Scientist: A tryptophan on one helix of our target, a phage-related protein, anchors the site this nanobody is modelled against.

The target sequence: MYTVEFYETSAGESDVWDFLEELRLKSVTNKDARIQYNQMVFYIDLLSKNGTRMPDKITKNINEDIWELRPGNNRVFYFYYRDNTFVLLHHFRKKSMKTPSQEIERAKRERDDYKKRKDADKK

The starting nanobody: QLQLVESGGGLVQAGGSMRLSCAASGFDGDSRMGWHRQAPGKQRELVAKIMDFLTSYDDSVKGRFTISRDNTKNTVYLQMNSLKVEDTAVYYCAARTLEDDRIVYYWGQGTQVTVSS

Predicted starting complex, target first:
């Protein structure tokens, strides 16, 4: 079983966590928010249990060590760090079949920031 | 009206364990709950947060602290194991809610945790 972490900026902001929280709060009165929340949470649970060995419809390697979790029409970029840990970076809504290069570049910056801060915390 | 009341703090020796409780009243349980702490001379920092079954922890407490929620009592717990002197702080329960499309924080009064060597 893998640990799933939520990337936070130095200011403590977490795109994926905040999106999930917004969906959770809206799900009381909004069926679409409820469906999205349940899909997101289900796929995060699958990632924690199975790692990356799942069909492409669930998760896929996109670029370098950046992976994409595919809950419904939402996309969540993540990477494997170490010690059985996946780090969820940010989400975006799929608008087309092509993953925007801007989202990939953002994910790389988030991964690099995470690694830099984690290495500093160790020593 | 939303109200958070912490309990369970006190004095404990290093290596020991302690369980904090936060009773939340006046809200429907849809909110994100969390524990923060403030050591003397330092800023308040997030320790752990919980939403549904999703949890997130500060790196300094991973593997030692566990946040949990009793949905039937609107109560959130922080189980603290393998306590260290640096865990000494006032621990605050927090609820993060959505009011009029704005995120609003509610805070408890805090409970002192003191870890002696």
């Amino acid at each position: 079983m893998y640990t799933v972490e939520f990337y936070e900026t130095s200011a403590g902001e977490s795109d994926v966590w905040d999106f999930l929280e917004e969906l959770r709060l809206k799900s009381v009165t909004n069926k679409d928010a409820r469906i999205q929340y349940n899909q997101m949470v289900f796929y995060i649970d699958l990632l924690s249990k199975n790692g990356t060995r799942m069909p492409d419809k669930i998760t896929k390697n996109i670029n370098e060590d950046i992976w994409e979790l595919r809950p419904g029409n939402n996309r969540v970029f993540y990477f494997y760090y170490r010690d059985n840990t996946f780090v969820l970076l940010h989400h975006f809504r799929k608008k087309s079949m092509k993953t925007p290069s801007q989202e990939i570049e953002r994910a790389k910056r988030e991964r690099d920031d995470y690694k830099k801060r984690k290495d500093a915390d160790k020593k | 009206q939303l109200q958070l009341v912490e309990s369970g703090g006190g004095l404990v020796q290093a290596g020991g364990s302690m369980r904090l409780s936060c009773a939340a009243s006046g809200f429907d349980g849809d909110s994100r709950m969390g524990w923060h702490r403030q050591a003397p001379g330092k800023q308040r920092e997030l320790v752990a947060k919980i939403m549904d079954f999703l949890t997130s922890y500060d790196d300094s407490v991973k593997g030692r602290f566990t946040i949990s929620r009793d949905n039937t009592k609107n109560t959130v717990y922080l189980q603290m194991n393998s306590l260290k002197v640096e865990d000494t702080a006032v621990y605050y329960c927090a609820a993060r809610t959505l009011e009029d499309d704005r995120i609003v924080y509610y805070w408890g009064q805090g409970t002192q945790v003191t870890v002696s060597s």

Colleague: That is Trp17, numbering each chain sequentially rather than by an antibody scheme. Its helix also carries Glu21, Arg24 and Leu25, mixing charge with hydrophobic surface. All the structures and binding outcomes here are computed, not measured.

Scientist: What does Met51Asp, in the binder's CDR2, do to binding strength?

Colleague: Predicted strength drops sharply. Met51 lies against the target's Trp17, Leu20, Glu21 and Arg24, and with aspartate no reliable binding arrangement emerges. A short, charged side chain probably cannot cover that surface, especially beside a glutamate.

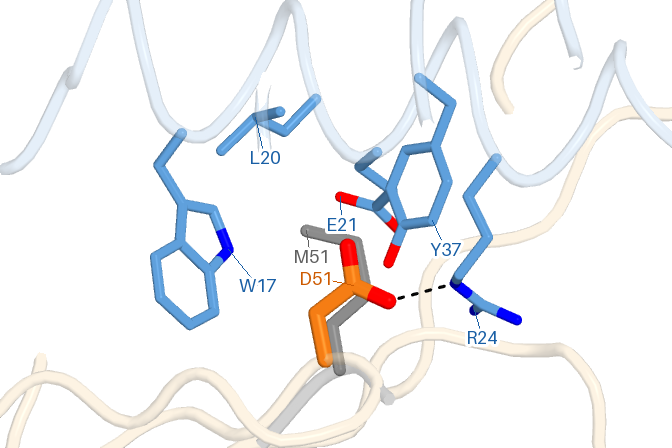
Met51Asp, with the old side chain gray, the new one orange, and target Trp17, Leu20, Glu21, Arg24 and Tyr37 blue. These views use one predicted model apiece and draw its polar contacts as dashes; the text goes by what most predictions agree on, which may be fewer bonds.

Scientist: Does Ser56Trp tighten or loosen the modelled complex?

Colleague: Neither, so serine stays. Tryptophan keeps serine's contact with target Trp17 and adds packing and a hydrogen bond with Glu8. Extra contacts need not bring a net gain.

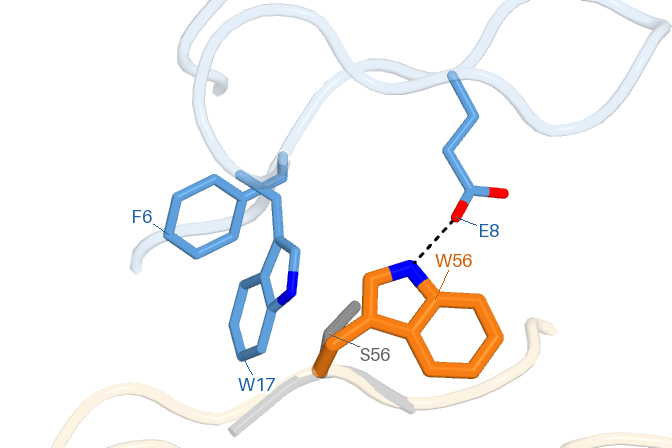
Ser56Trp with target Phe6, Glu8 and Trp17.

Scientist: Would you expect Thr55Phe to loosen the binder's hold?

Colleague: No, the predicted hold is about the same. Either side chain only grazes the target's Phe6 and Trp17, and threonine remains.

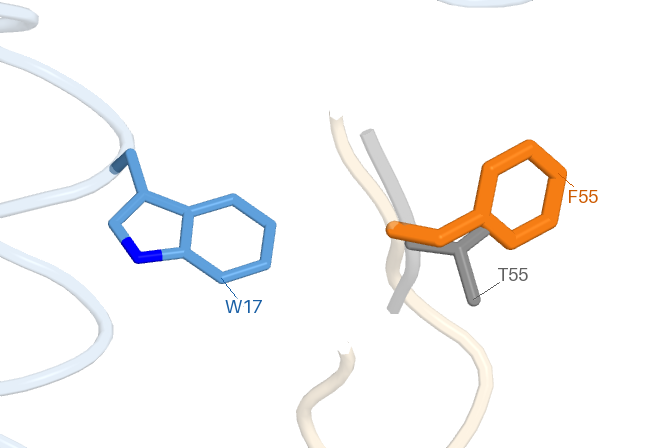
Thr55Phe with target Trp17.

Scientist: Does Arg32Gly, in CDR1, improve, impair or maintain binding?

Colleague: It improves predicted binding, and this mutant becomes the baseline. Arginine rests against target Trp17 and Glu21, whereas glycine just brushes Glu21. Lost contact doesn't explain a gain; perhaps removing the bulk lets neighbouring residues settle better.

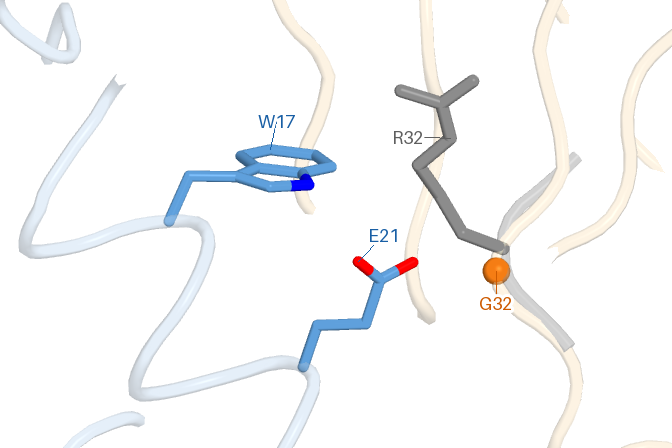
Arg32Gly with target Trp17 and Glu21.

Scientist: Does Asp101Gly, in CDR3, strengthen or weaken that complex?

Colleague: It does neither in the model. Neither residue makes lasting contact with the target, and the baseline keeps aspartate.

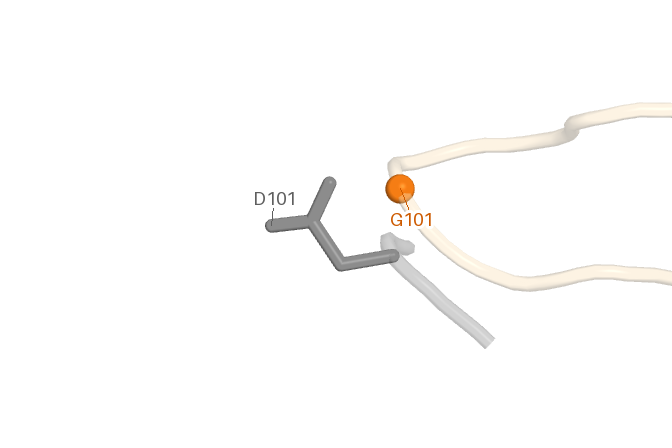
Asp101Gly, with no target residue near enough to draw.

Scientist: With Gly32 in place, is complex formation favoured or disfavoured by Thr55Phe?

Colleague: Predicted formation is essentially unaffected. Again both residues merely skim target Phe6 and Trp17, so the ring is not adopted.

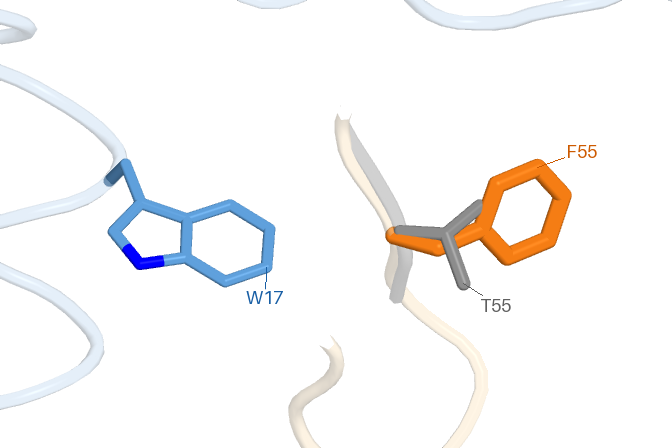
Thr55Phe beside target Trp17.

Scientist: How does Asp52Val, in CDR2, affect binding strength?

Colleague: Computed strength falls steeply. Asp52 lies against target Arg24, forms a salt bridge with it and hydrogen-bonds to Tyr37. Valine can make neither bond and hardly reaches either residue, which likely accounts for the loss.

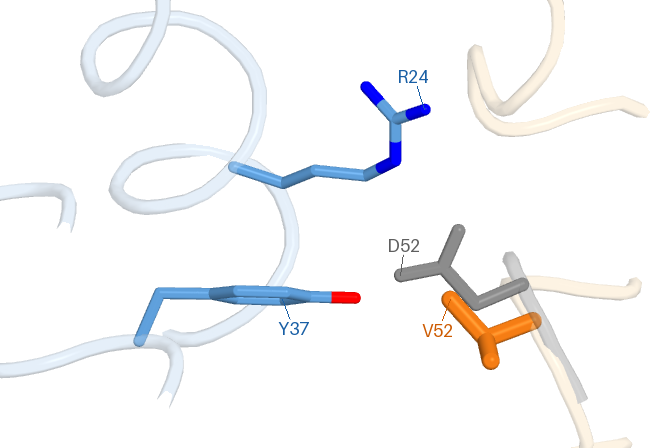
Asp52Val with target Arg24 and Tyr37.

Scientist: In the model, does Ser31Tyr tighten or loosen the complex?

Colleague: It tightens it, and Tyr31 joins Gly32 in the baseline. Both serine and tyrosine at this CDR1 position only brush target Leu25. Elsewhere, binder Met51 gains contact with target Tyr37, while binder Asp30 loses a backbone hydrogen bond to target Arg24. The benefit may be indirect, through a small shift in fit.

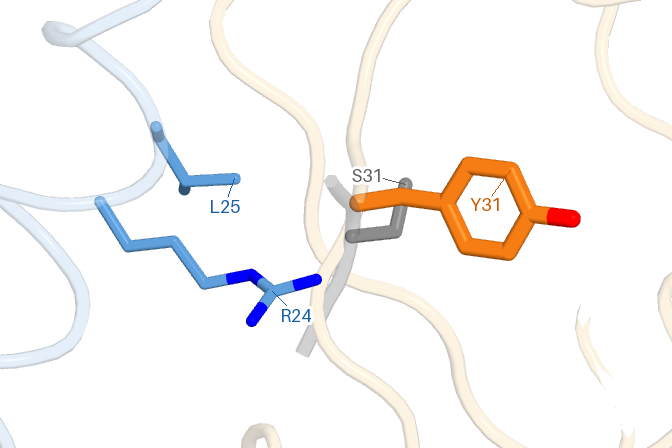
Ser31Tyr with target Arg24 and Leu25.

Scientist: Should Thr97Phe, in CDR3, loosen the hold?

Colleague: Yes, the predicted hold loosens, so threonine stays. Both residues scarcely touch target Leu25, and binder Asp52 gains packing against target Arg24. These contacts leave the decline unexplained.

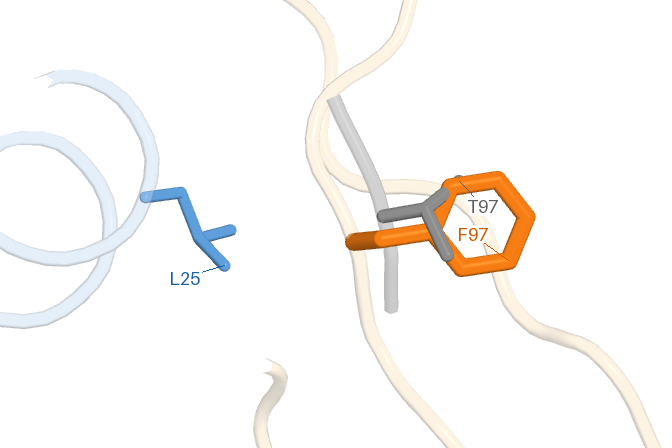
Thr97Phe with target Leu25.

Scientist: What is your estimate for Asp52Ile: improved, impaired or maintained binding?

Colleague: Severely impaired, by the prediction. Isoleucine sits against target Arg24 and Tyr37 but gives up aspartate's salt bridge and hydrogen bond. Together with valine, that suggests hydrophobic contact cannot replace the polar bonds here.

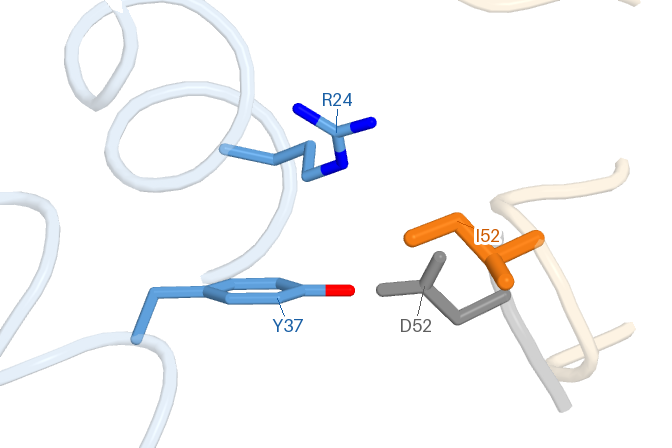
Asp52Ile with target Arg24 and Tyr37.

Scientist: Does Phe53Met, next door, strengthen or weaken the complex?

Colleague: Neither, as modelled. The ring rests on target Val41 and Asp45, while methionine finds no consistent partner. Phenylalanine stays, though its contacts apparently contribute little.

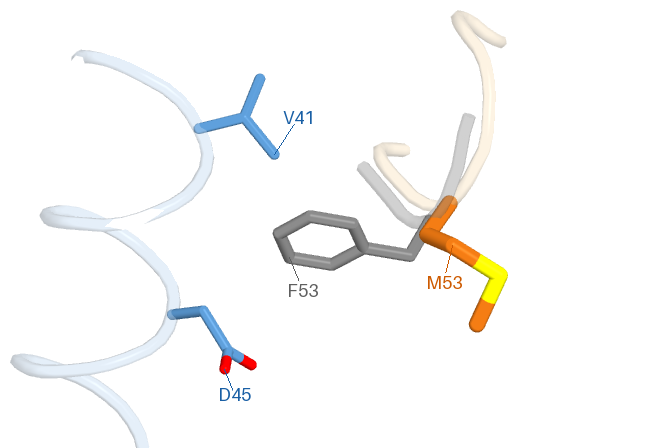
Phe53Met with target Val41 and Asp45.

Scientist: Does Thr97Val favour or disfavour complex formation?

Colleague: Neither; the prediction hardly moves, and the baseline stands. The faint contact with target Leu25 disappears, while binder Asp30 and Asp52 gain packing against target Leu25 and Arg24, respectively. Valine is close to threonine in size, which may be why it is tolerated where phenylalanine is not.

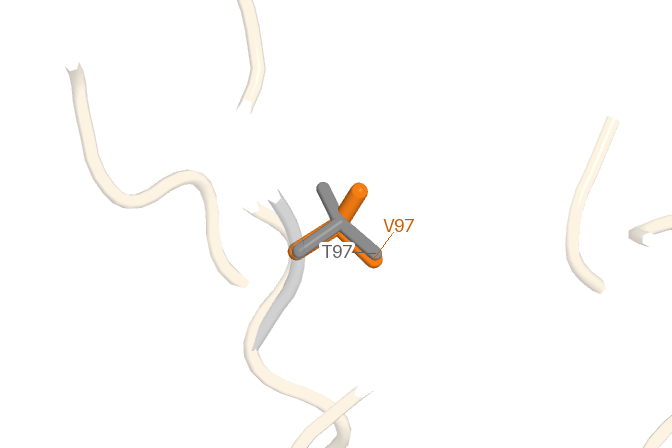
Thr97Val, with no target residue close enough to show.

Scientist: What is the impact of Lys49Phe, in CDR2, on binding strength?

Colleague: A large predicted decrease. Lysine forms a salt bridge with target Glu8 and lies along Trp17; with phenylalanine, the model cannot place the binder with confidence. This spot seems to suit a flexible hydrocarbon chain with a positive tip.

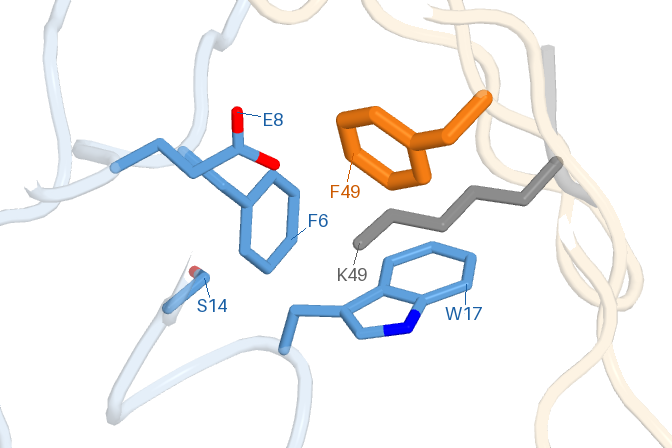
Lys49Phe with target Phe6, Glu8, Ser14 and Trp17.

Scientist: Is the modelled complex tighter or looser with Ile103Phe, in CDR3?

Colleague: Tighter, and Phe103 enters the baseline. Isoleucine only grazes target Leu25, but the ring lies against Asp18 and Glu22. Binder Arg96 also gains a salt bridge to target Asp18, and binder Leu98 and Asp30 pick up contacts with target Glu22 and Leu25, respectively. The broad ring may cover the acidic residues' carbon portions and help seat the loop along the helix.

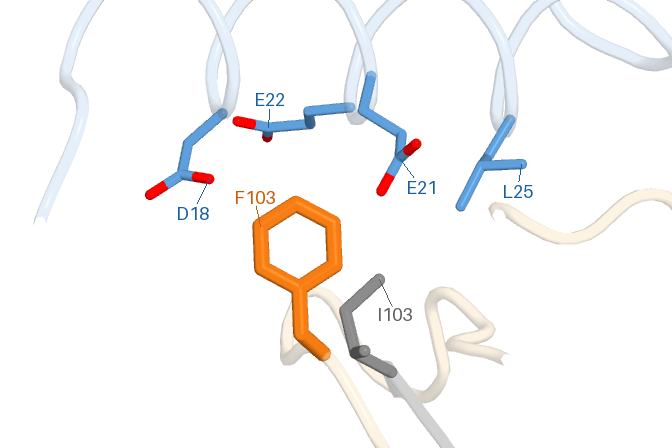
Ile103Phe with target Asp18, Glu21, Glu22 and Leu25.

Scientist: Would you expect Thr55Gln to loosen the hold?

Colleague: No, the expected hold is much the same, and threonine remains. Glutamine, like threonine and phenylalanine, hardly meets target Phe6 and Trp17, so this position looks peripheral.

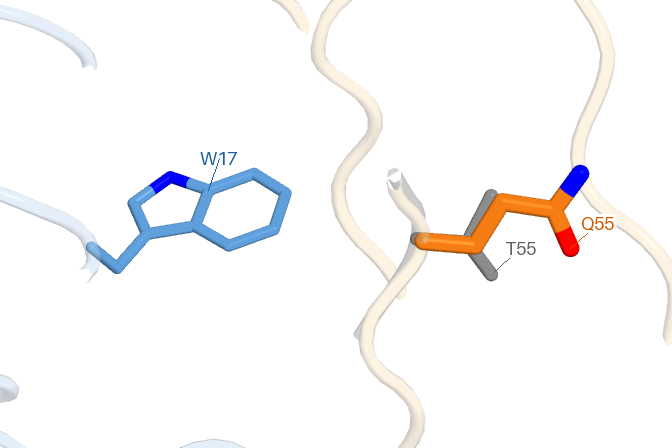
Thr55Gln with target Trp17.

Scientist: Is Met51Trp likely to improve, impair or maintain binding?

Colleague: It greatly impairs predicted binding. Tryptophan still meets target Trp17, Glu21 and Arg24 and adds Leu25, but loses methionine's contacts with Leu20 and Tyr37. With aspartate also failing, the site probably needs something both hydrophobic and slender.

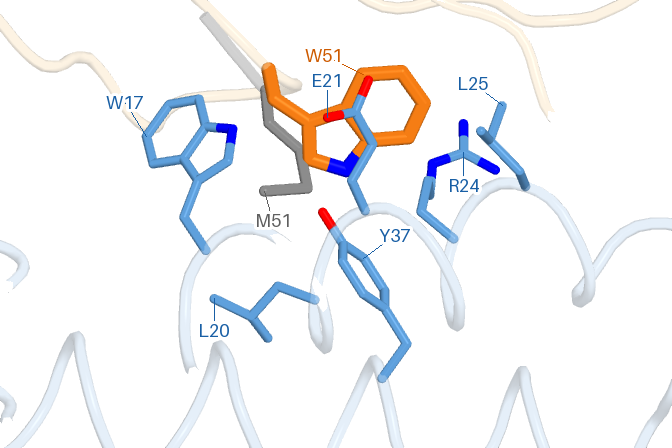
Met51Trp with target Trp17, Leu20, Glu21, Arg24, Leu25 and Tyr37.

Scientist: Which design ranks highest overall?

Colleague: The one carrying Ser31Tyr + Arg32Gly + Ile103Phe, which is predicted to bind far better than the start, with a confidently modelled interface.

Its sequence: QLQLVESGGGLVQAGGSMRLSCAASGFDGDYGMGWHRQAPGKQRELVAKIMDFLTSYDDSVKGRFTISRDNTKNTVYLQMNSLKVEDTAVYYCAARTLEDDRFVYYWGQGTQVTVSS

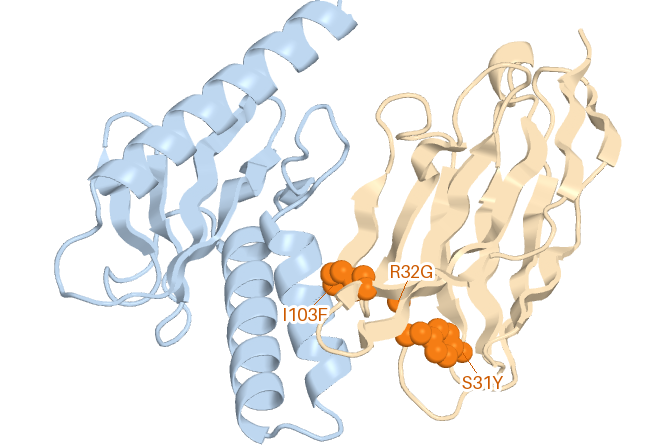
The final complex, with the target pale blue, the binder pale orange and the side chains that differ from the start as orange spheres.

Scientist: So what does this target want from a binder?

Colleague: The predictions favour a CDR2 core of three side chains: positive Lys49 for target Glu8 and Trp17, flexible, hydrophobic Met51 for the surface between Trp17 and Tyr37, and acidic Asp52 for target Arg24 and Tyr37. In CDR3 they favour an aromatic ring at 103 against target Asp18 and Glu22, with binder Arg96 pairing with target Asp18 and Glu21. In CDR1 they prefer tyrosine at 31 and glycine at 32, although neither makes much direct contact.

Binder positions 53, 55, 56 and 101 tolerate the mutations tried, without gain. What the predictions argue against is an aromatic ring at 49 or 97, an acid or a bulky ring at 51, and a hydrophobic replacement for the carboxylate at 52.